The binder, a nanobody, covers a mostly helical face of its target, with a loop at one edge. This surface mixes exposed tryptophans with a dense scatter of acidic and basic side chains, so a binder must offer both greasy contact and well-placed charge. The target is a RiboL-PSP-HEPN domain-containing protein from Lentisphaerota.

Target sequence: MISLRRTYKFARNRINQLRASAPPDEAFVLTMFFVEKIIRRTLLQLMIRSGMTLADAVVAMKKLKGIWAVKNAWHKYDPANRDLEAVIGKAHWDVIADSATKRNDLVHGSGNEGQRVYSQVLTPLIASLDQIRQTFTGEYKYAGWRGMKDAAGNPL

Starting binder sequence: QVQLQESGGGLVQSGGSLRLSCAASRNNSLRYETGWYRQAPGNQRELVASILSVGLPLYVDSVKGRFTISRDIAENTVYLQMNSLNPEDTAVYYCKGPVQLGGSLERYWGKGTQVTVSS

Structure prediction before any mutation:
């Protein structure tokens, strides 16, 4: 697990560095990792706000295998009972779903897409990372980075 | 049950054109990334073109400017227009597209369509 002390600015700087100096598939994998991480951490925060202890919320999160399971569970913890797509919008969900599949193909050795393909898909994925931060901040006052709080509002 | 149906392959002279179609059944979603791949004898299957959920087309360098991928959501079909064909384009062309079953999205191959370009 990447440290809970990472900021959005730090993560974007790491993505930019890899984009400039490494094969595009590496920047793509890192970007998808951050997208999934902030989504999962935001859901964890929503679980805690619903009255779950941190320990119970962590156990519940472990049962959600992959981004589709997280999407389908989102409505249970969203204050307005929206699923993840309704919160972040169709266009950004579609990018994330495409990217999750492409990342899985790459990691499992079934993708042979060439580096130019990963360079092209990286651009909309970064835009989705940026938009999700803005959306989660507006909707939940927490966007999956450092600063998670317990039920009493104290720092975790 | 057939999930993806390719069509439009055949024999064509060098310099000619073909249009391939990948039709998905109504229980499939072409909302997500769909792509065309090809496999020549003795080679591995390689990407040719794909179209992302947001409509962004992606091409490998060898076909850029000659091939065009497009999606018709109303017809639930993805097309590959192949112009200025040469014998090196000879291959079996496969569609790889989404099949949404239950609450998850999986990708499957079509059965392929032969494209043969004579000199």
């Amino acid at each position: 697990m990447i440290s809970l002390r990472r900021t959005y600015k730090f993560a974007r700087n790491r993505i930019n560095q890899l984009r400039a100096s490494a094969p595009p598939d590496e920047a793509f994998v890192l970007t998808m990792f951050f997208v999934e991480k902030i989504i999962r951490r935001t859901l964890l925060q929503l679980m805690i706000r619903s009255g779950m202890t941190l320990a119970d919320a962590v156990v519940a999160m472990k049962k959600l295998k992959g981004i589709w399971a997280v999407k389908n569970a989102w409505h249970k913890y969203d204050p307005a009972n929206r699923d993840l797509e309704a919160v972040i919008g169709k266009a950004h969900w579609d990018v994330i779903a495409d990217s999750a599949t492409k990342r899985n193909d790459l990691v499992h050795g079934s993708g042979n897409e060439g580096q130019r393909v990963y360079s092209q898909v990286l651009t909309p994925l970064i835009a989705s990372l940026d938009q999700i931060r803005q959306t989660f901040t507006g909707e939940y006052k927490y966007a999956g980075w450092r600063g998670m709080k317990d039920a009493a509002g104290n720092p975790l | 049950q057939v999930q993806l149906q390719e069509s439009g392959g055949g024999l064509v002279q060098s310099g000619g054109s073909l249009r391939l179609s990948c039709a998905a059944s109504r229980n499939n979603s072409l909302r997500y990334e769909t792509g065309w791949y090809r496999q020549a004898p003795g080679n591995q299957r390689e990407l040719v073109a794909s179209i992302l959920s947001v409509g962004l087309p992606l091409y490998v360098d060898s076909v850029k400017g000659r091939f065009t991928i497009s999606r018709d959501i109303a017809e639930n079909t993805v097309y590959l227009q192949m112009n200025s064909l040469n014998p090196e384009d000879t291959a079996v062309y496969y569609c790889k597209g989404p099949v949404q079953l239950g609450g998850s999205l999986e990708r499957y191959w079509g059965k392929g369509t032969q494209v043969t370009v004579s000199s």

No measured affinities support anything below: structures and outcomes alike were computed. Numbering runs sequentially along each chain, not by an antibody scheme.

At the start, the binder's CDR1 sat over the target's Trp68, Trp93, Asp94 and Asp98, with Glu85, Lys90 and Lys102 nearby. CDR2 reached toward the target's Gln120 and Val121, and CDR3 toward its Trp68, Asn72, Thr101 and Asp105. Each candidate was built from the running best, and replaced it only if predicted to bind better.

## Candidate 1: Tyr32His and Gly103Ile

Tyr32, in CDR1, lay against the target's Trp68, Asp94 and Ala97 and hydrogen-bonded to Trp93. Gly103, in CDR3, made a backbone hydrogen bond to the target's Asn72. Note: the pair of substitutions was expected to weaken the complex severely. The model found no placement it could trust, so no new contacts can be read. Histidine's smaller ring may have filled the tyrosine's place poorly, though Ile103 may share the blame.

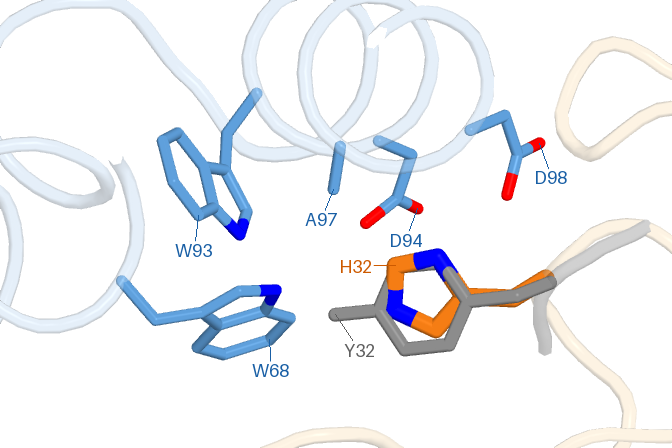
Tyr32His near the target's Trp68, Trp93, Asp94, Ala97 and Asp98, with the old side chain gray, the new one orange and the target blue. Dashes in these pictures mark polar contacts in a single prediction; only those that persist from model to model count as bonds in the text.

## Candidate 2: Arg31Lys and Arg107Ser

Arg31, in CDR1, formed salt bridges with the target's Glu85 and Asp94 and lay along Lys90 despite the like charge. Arg107, in CDR3, rested on the target's Thr101. Entry note: this variant was predicted to bind the target far less tightly than the running best. Its position on the target was left uncertain. Lysine keeps the positive charge, so lost charge at 31 cannot be the explanation, and the contacts offer no clear one.

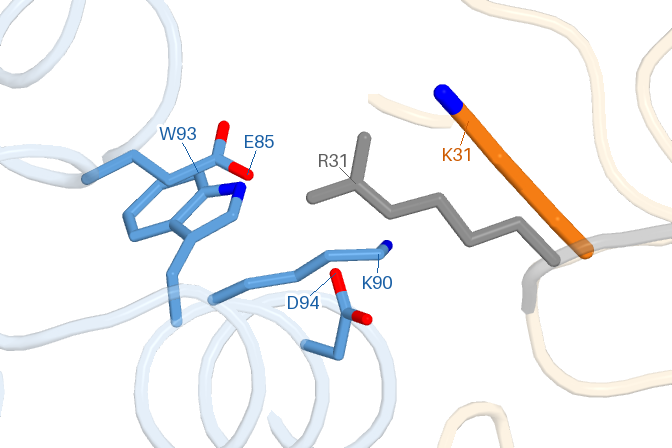
Arg31Lys beside the target's Glu85, Lys90, Trp93 and Asp94.

## Candidate 3: Leu58Asp

Leu58, in CDR2, rested against the target's Gln120. The predicted outcome for Leu58Asp, with the running best as the point of comparison, was a large loss. No dependable pose emerged. With only one substitution made, the loss belongs to it. Probably a charged side chain was a poor replacement for a greasy one here.

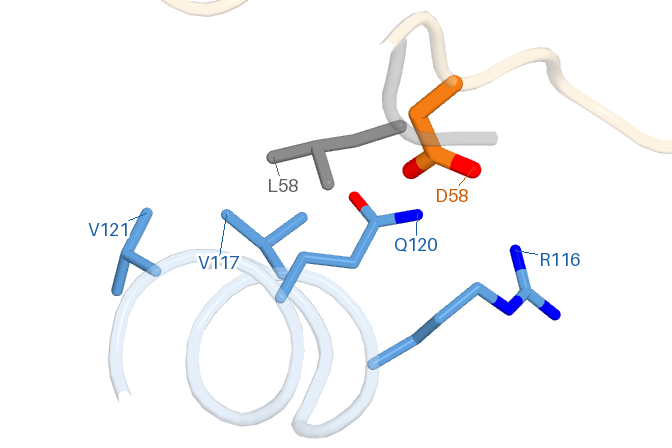
Leu58Asp near the target's Arg116, Val117, Gln120 and Val121.

## Candidate 4: Arg31Tyr and Leu58Phe

Arg31 still held its salt bridges to the target's Glu85 and Asp94, and Leu58 its contact with Gln120. Note: Arg31Tyr with Leu58Phe was expected to weaken the complex by a wide margin. The modelled interface could not be relied on. Tyrosine carries no positive charge to pair with the two acids, which may have mattered; the part played by the bulkier Phe58 cannot be separated.

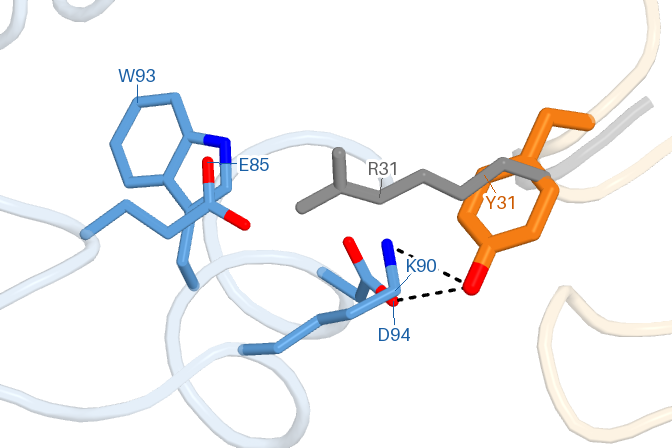
Arg31Tyr beside the target's Glu85, Lys90, Trp93 and Asp94.

## Candidate 5: Arg31Ala, Tyr32Glu and Leu52Thr

This candidate altered the Arg31 salt bridges, Tyr32's contacts around the target's two tryptophans, and Leu52, a CDR2 residue resting on the target's Val121. Entry note: the triple variant was predicted to bind the target far less tightly than the running best. The prediction did not settle on a binding position. One plausible cause is charge: a positive side chain was removed and a negative one added close to the target's Asp94.

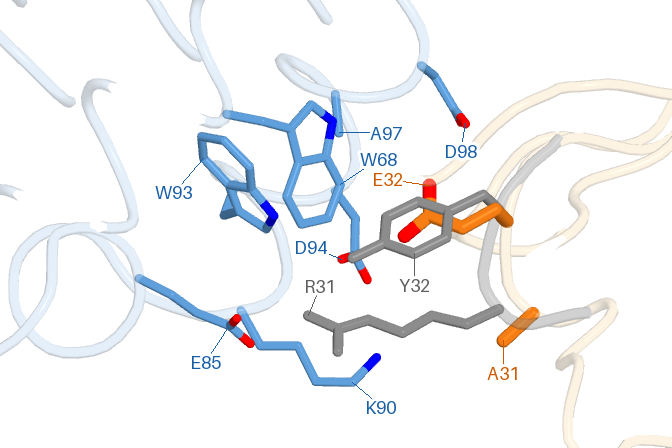
Arg31Ala and Tyr32Glu, laid onto the earlier pose, near the target's Trp68, Glu85, Lys90, Trp93, Asp94, Ala97 and Asp98.

## Candidate 6: Tyr32Pro, Tyr59Ile and Leu105Phe

Tyr32 made its usual contacts with the target's Trp68, Trp93, Asp94 and Ala97. Tyr59, in CDR2, only grazed the target's Arg116, while Leu105, in CDR3, sat against Trp68. The computed outcome, with the running best as the point of comparison, was a large loss. Again the new contacts were too uncertain to describe. Proline has neither an aromatic ring nor a hydroxyl, so Tyr32's role probably went unfilled, but three substitutions came together.

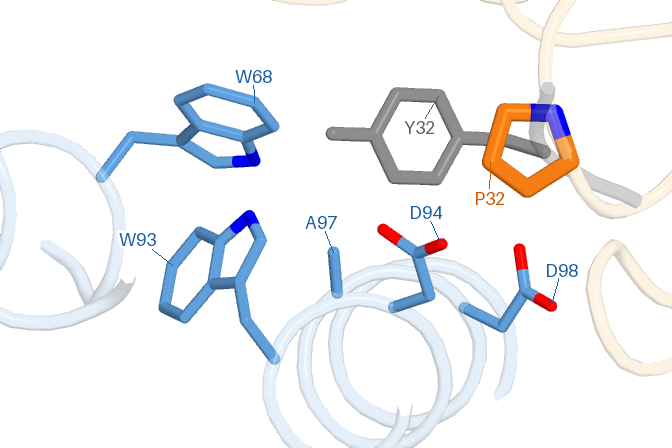
Tyr32Pro, laid onto the earlier pose, near the target's Trp68, Trp93, Asp94, Ala97 and Asp98.

## Candidate 7: Tyr32Lys and Ser53Asp

Besides Tyr32, this candidate altered Ser53 in CDR2. Ser53's side chain hydrogen-bonded to the backbone of the target's Asp94 and to Asp98, and its own backbone also bonded to Asp98. Note: the two substitutions were expected to weaken the complex drastically. No trustworthy arrangement came out. Asp53 would have brought a negative charge up to two target aspartates, a likely source of repulsion.

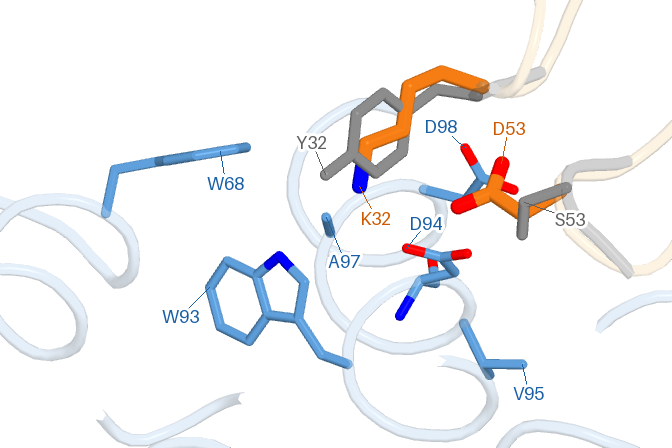
Tyr32Lys and Ser53Asp, laid onto the earlier pose, near the target's Trp68, Trp93, Asp94, Val95, Ala97 and Asp98.

## Candidate 8: Leu58Asp and Arg107Tyr

Leu58Asp returned, now with Arg107Tyr in place of the arginine resting on the target's Thr101. Entry note: this variant was predicted to bind the target far less tightly than the running best. The model gave no firm placement. Asp58 had already failed alone in the predictions, so its charge may again have been enough; what Tyr107 did cannot be told.

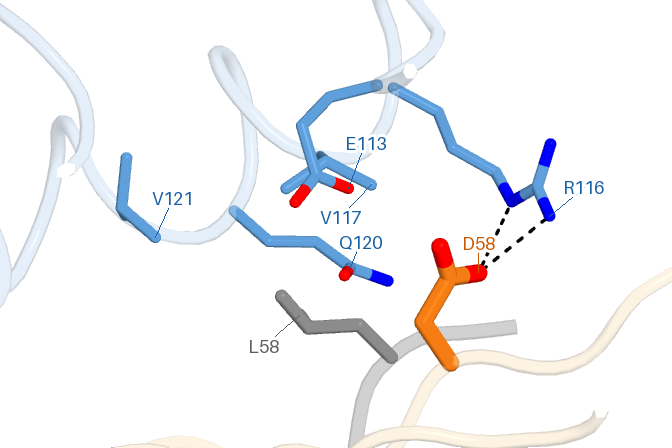
Leu58Asp near the target's Glu113, Arg116, Val117, Gln120 and Val121.

## Candidate 9: Arg31Phe, Tyr32Gly and Leu105Tyr

Three contact residues changed: Arg31 with its salt bridges to the target's Glu85 and Asp94, Tyr32 with its tryptophan contacts, and Leu105 with its hold on Trp68. The predicted outcome, with the running best as the point of comparison, was a large loss. The pose could not be trusted. Phe31 cannot form a salt bridge and Gly32 has no side chain, so both charge and aromatic contact were probably missed.

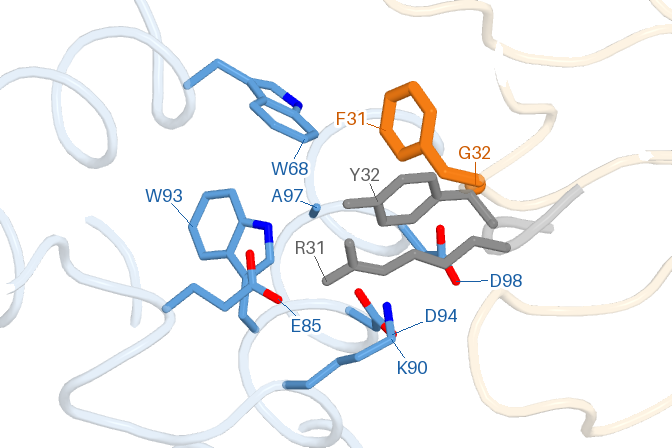
Arg31Phe and Tyr32Gly near the target's Trp68, Glu85, Lys90, Trp93, Asp94, Ala97 and Asp98.

## Candidate 10: Arg31Lys, Glu33Asp and Val54Thr

Glu33, in CDR1, formed a salt bridge with the target's Lys102, and its backbone bonded to Asp98. Val54, in CDR2, only skimmed the target's Ala91 and Val95. Arg31 was as before. Note: the trio was expected to weaken the complex greatly. No pose was firm enough to interpret. Aspartate keeps Glu33's charge but is shorter, so it may have reached Lys102 less well.

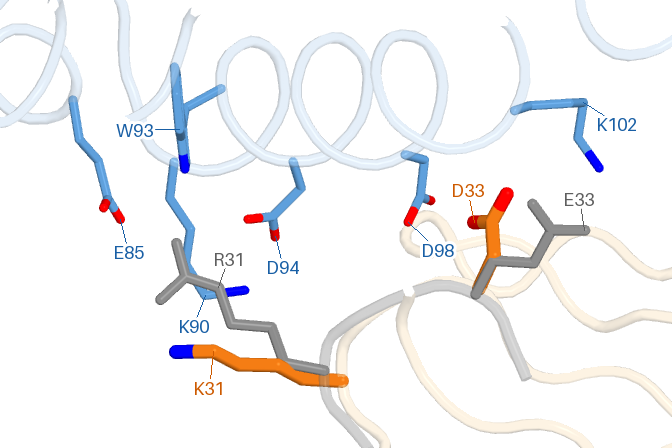
Arg31Lys and Glu33Asp, laid onto the earlier pose, near the target's Glu85, Lys90, Trp93, Asp94, Asp98 and Lys102.

## Candidate 11: Tyr59Asp and Arg107Gln

Tyr59 had only its slight contact with the target's Arg116, and Arg107 its contact with Thr101. Entry note: this variant was predicted to bind the target more tightly than the running best. Asp59 lay against the target's Arg116 and Gln120, with a backbone hydrogen bond to Gln120, while Gln107 stayed on Thr101. A negative charge beside Arg116 is a likely benefit, though the pair was tested together. Both substitutions were carried forward.

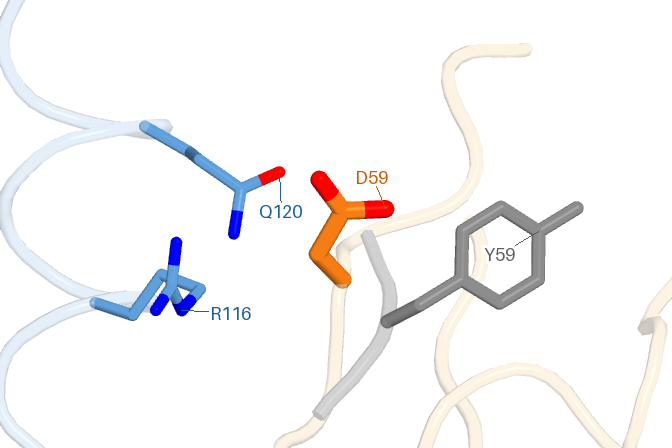
Tyr59Asp beside the target's Arg116 and Gln120.

## Candidate 12: Tyr32Phe, Glu33Asn and Leu52Asn

Tyr32 was hydrogen-bonded to the target's Trp93, Glu33 was paired with Lys102, and Leu52 rested on Val121. The modelled outcome, with the running best as the point of comparison, was a large loss. The new interface stayed unresolved. Phe32 keeps the ring but lacks the hydroxyl, and Asn33 lacks the charge for Lys102; either could have contributed.

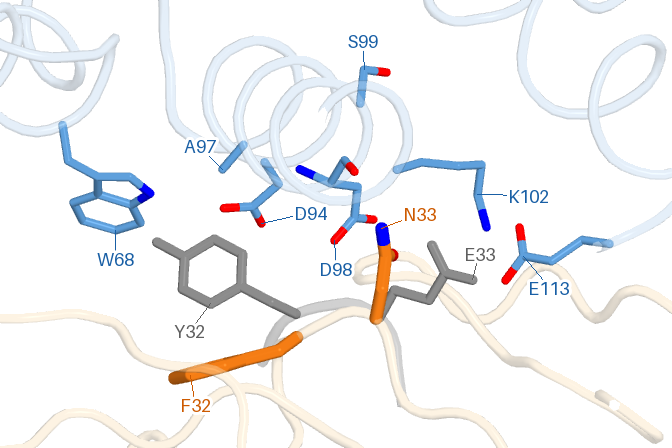
Tyr32Phe and Glu33Asn, laid onto the earlier pose, near the target's Trp68, Asp94, Ala97, Asp98, Ser99, Lys102 and Glu113.

## Candidate 13: Asn28Val

Asn28, in CDR1, had no steady contact with the target. Note: Asn28Val was expected to strengthen the complex. Val28 made no steady contact either, so the interface does not explain the gain. As a lone substitution it nonetheless earned the credit, and it was carried forward.

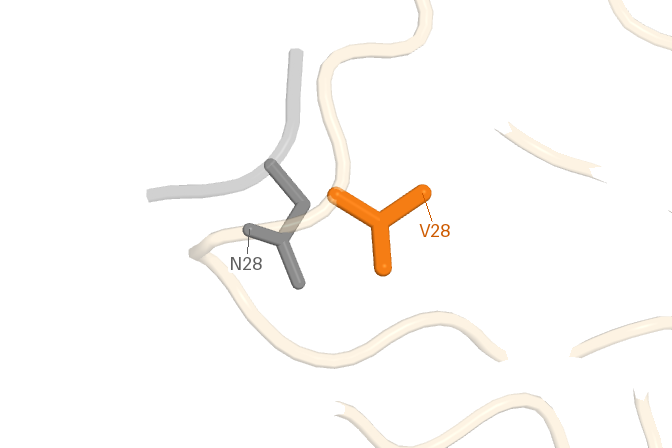
Asn28Val, with no target residue close enough to be drawn.

## Candidate 14: Ser53Thr and Gly103Ala

Ser53 was bonded to the target's Asp98 and rested on Asp94; Gly103 held Asn72 through its backbone. Entry note: this variant was predicted to bind the target less tightly than the running best. Thr53 kept its predecessor's contacts, but Ala103 lost the one to Asn72. The pose also shifted, costing Arg31 its salt bridge to Glu85 and Tyr32 its contact with Trp68. Those losses probably outweighed new CDR2 contacts with the target's Ala91, Val95 and Asp98.

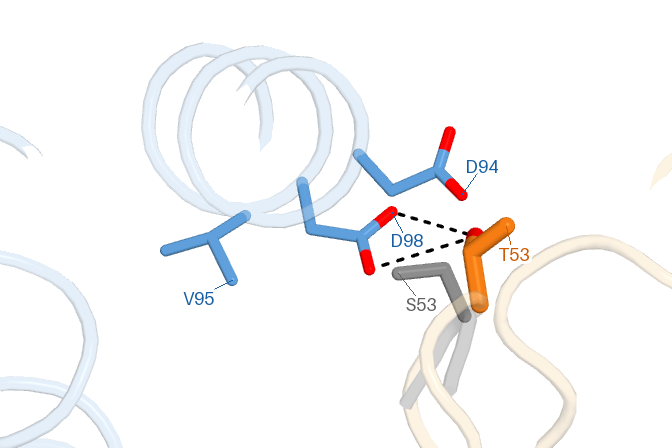
Ser53Thr near the target's Asp94, Val95 and Asp98.

## Candidate 15: Ser29Thr, Leu101Arg and Gly103Asp

Ser29, in CDR1, and Leu101, in CDR3, had no steady target contact, while Gly103 had its backbone bond to Asn72. The predicted outcome, with the running best as the point of comparison, was a gain. Asp103 hydrogen-bonded to the target's Asn72 and lay against Ala69, and neighboring Gly102 added a backbone bond to Asn72. A polar side chain facing a polar partner plausibly helped. Thr29 and Arg101 still touched nothing steadily, but the trio's shares were not isolated. All three were carried forward.

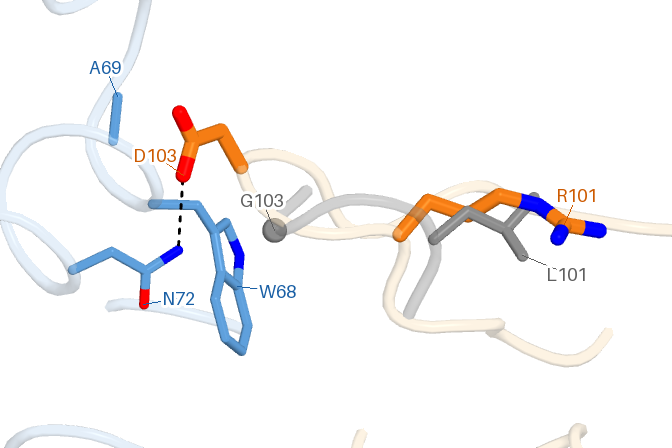
Leu101Arg and Gly103Asp near the target's Trp68, Ala69 and Asn72.

## Candidate 16: Asp59Ser

By now Asp59 formed a salt bridge with the target's Arg116 as well as its backbone bond to Gln120. Note: Asp59Ser was expected to weaken the complex. Ser59 merely brushed Arg116 and Val117, and Leu58 lost its contact with Val121. Serine has no charge to offer Arg116, which probably explains much of this loss.

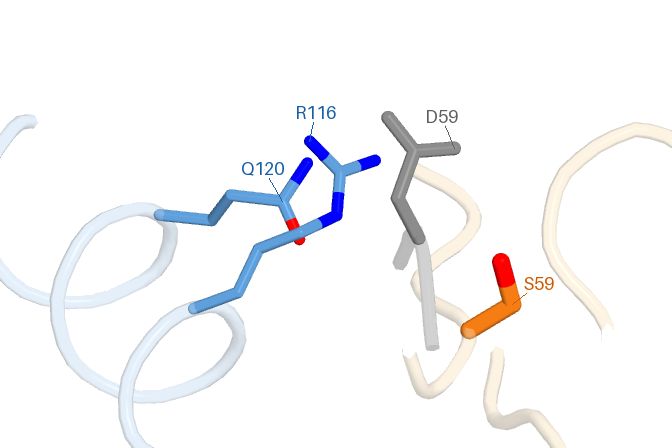
Asp59Ser beside the target's Arg116 and Gln120.

## Candidate 17: Asp59Tyr, Gln100Glu and Gly102Pro

Asp59 held Arg116, Gln100 in CDR3 rested on the target's Trp68, and Gly102 bonded to Asn72 through its backbone. Entry note: this variant was predicted to bind the target less tightly than the running best. Tyr59 kept only a backbone bond to Arg116, Glu100 stayed on Trp68, and Pro102 lost its bond to Asn72. The missing salt bridge and backbone bond are both likely contributors.

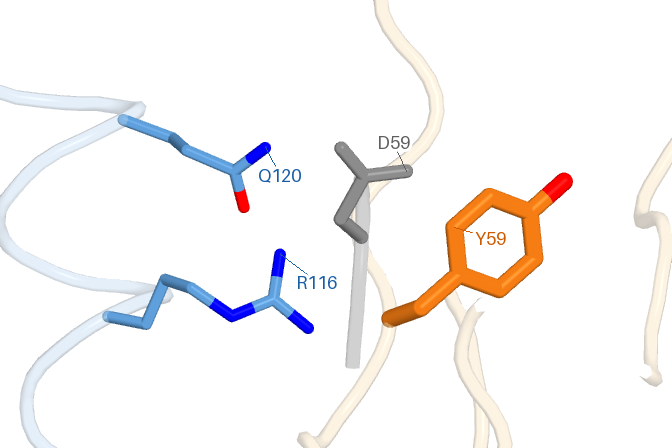
Asp59Tyr beside the target's Arg116 and Gln120.

## Candidate 18: Leu58Ser, Lys96Gln and Leu105Met

Leu58 now touched the target's Gln120 and Val121, Lys96 in CDR3 formed a salt bridge with Asp105, and Leu105 sat on Trp68. The computed outcome, with the running best as the point of comparison, was a large loss. No reliable pose was found. Ser58 offers little greasy surface and Gln96 no charge for Asp105, so either may have hurt.

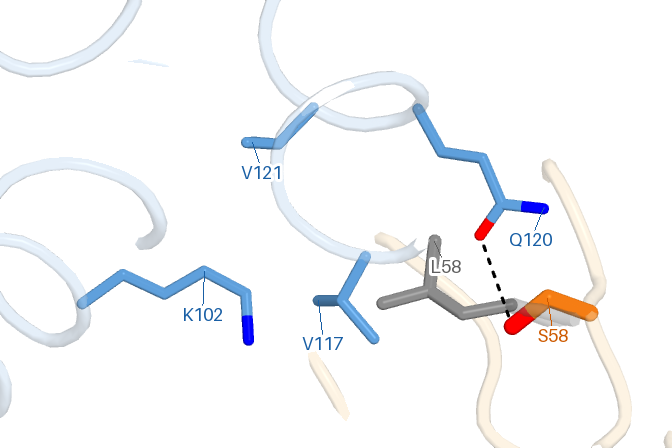
Leu58Ser near the target's Lys102, Val117, Gln120 and Val121.

## The overall best

The overall best was therefore candidate 15, which carried Asn28Val, Ser29Thr, Tyr59Asp, Leu101Arg, Gly103Asp and Arg107Gln. It was predicted to bind far better than the starting design.

Final binder sequence: QVQLQESGGGLVQSGGSLRLSCAASRNVTLRYETGWYRQAPGNQRELVASILSVGLPLDVDSVKGRFTISRDIAENTVYLQMNSLNPEDTAVYYCKGPVQRGDSLEQYWGKGTQVTVSS

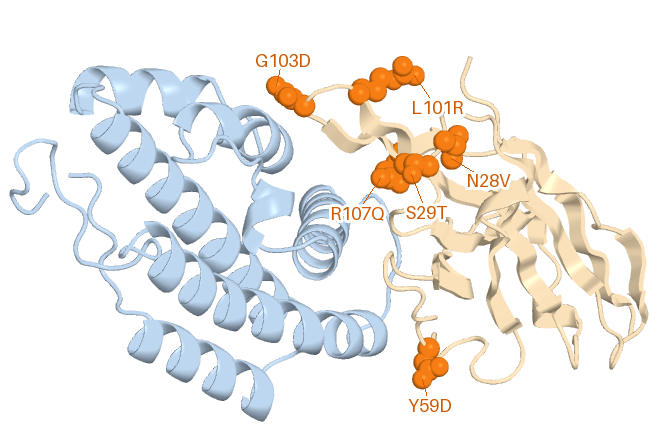
The whole final complex, with the target pale blue, the binder pale orange and the side chains that differ from the start shown as orange spheres.

## What this target wants from a binder

The predictions favored leaving the CDR1 core alone. Position 31 appeared to want arginine, facing the target's Glu85 and Asp94; even lysine appeared only in losing candidates. Position 32 appeared to want tyrosine, with both ring and hydroxyl, among Trp68, Trp93, Asp94 and Ala97. Position 33 appeared to want glutamate for Lys102. All these substitutions were tested in company, so the lessons are likely rather than proven.

In CDR2, position 58 favored leucine: aspartate failed there alone, while phenylalanine and serine failed only alongside other changes. Position 59 favored aspartate beside the target's Arg116, and serine alone was worse. Position 53 suited a small hydroxyl side chain; a negative charge near Asp94 and Asp98 is best avoided.

In CDR3, aspartate at 103 suited the target's Asn72, lysine at 96 faced Asp105, and leucine at 105 covered Trp68, though none was tested in isolation. Position 107 accepted glutamine on Thr101. Finally, Asn28Val is a reminder that a predicted gain can arise away from any visible contact.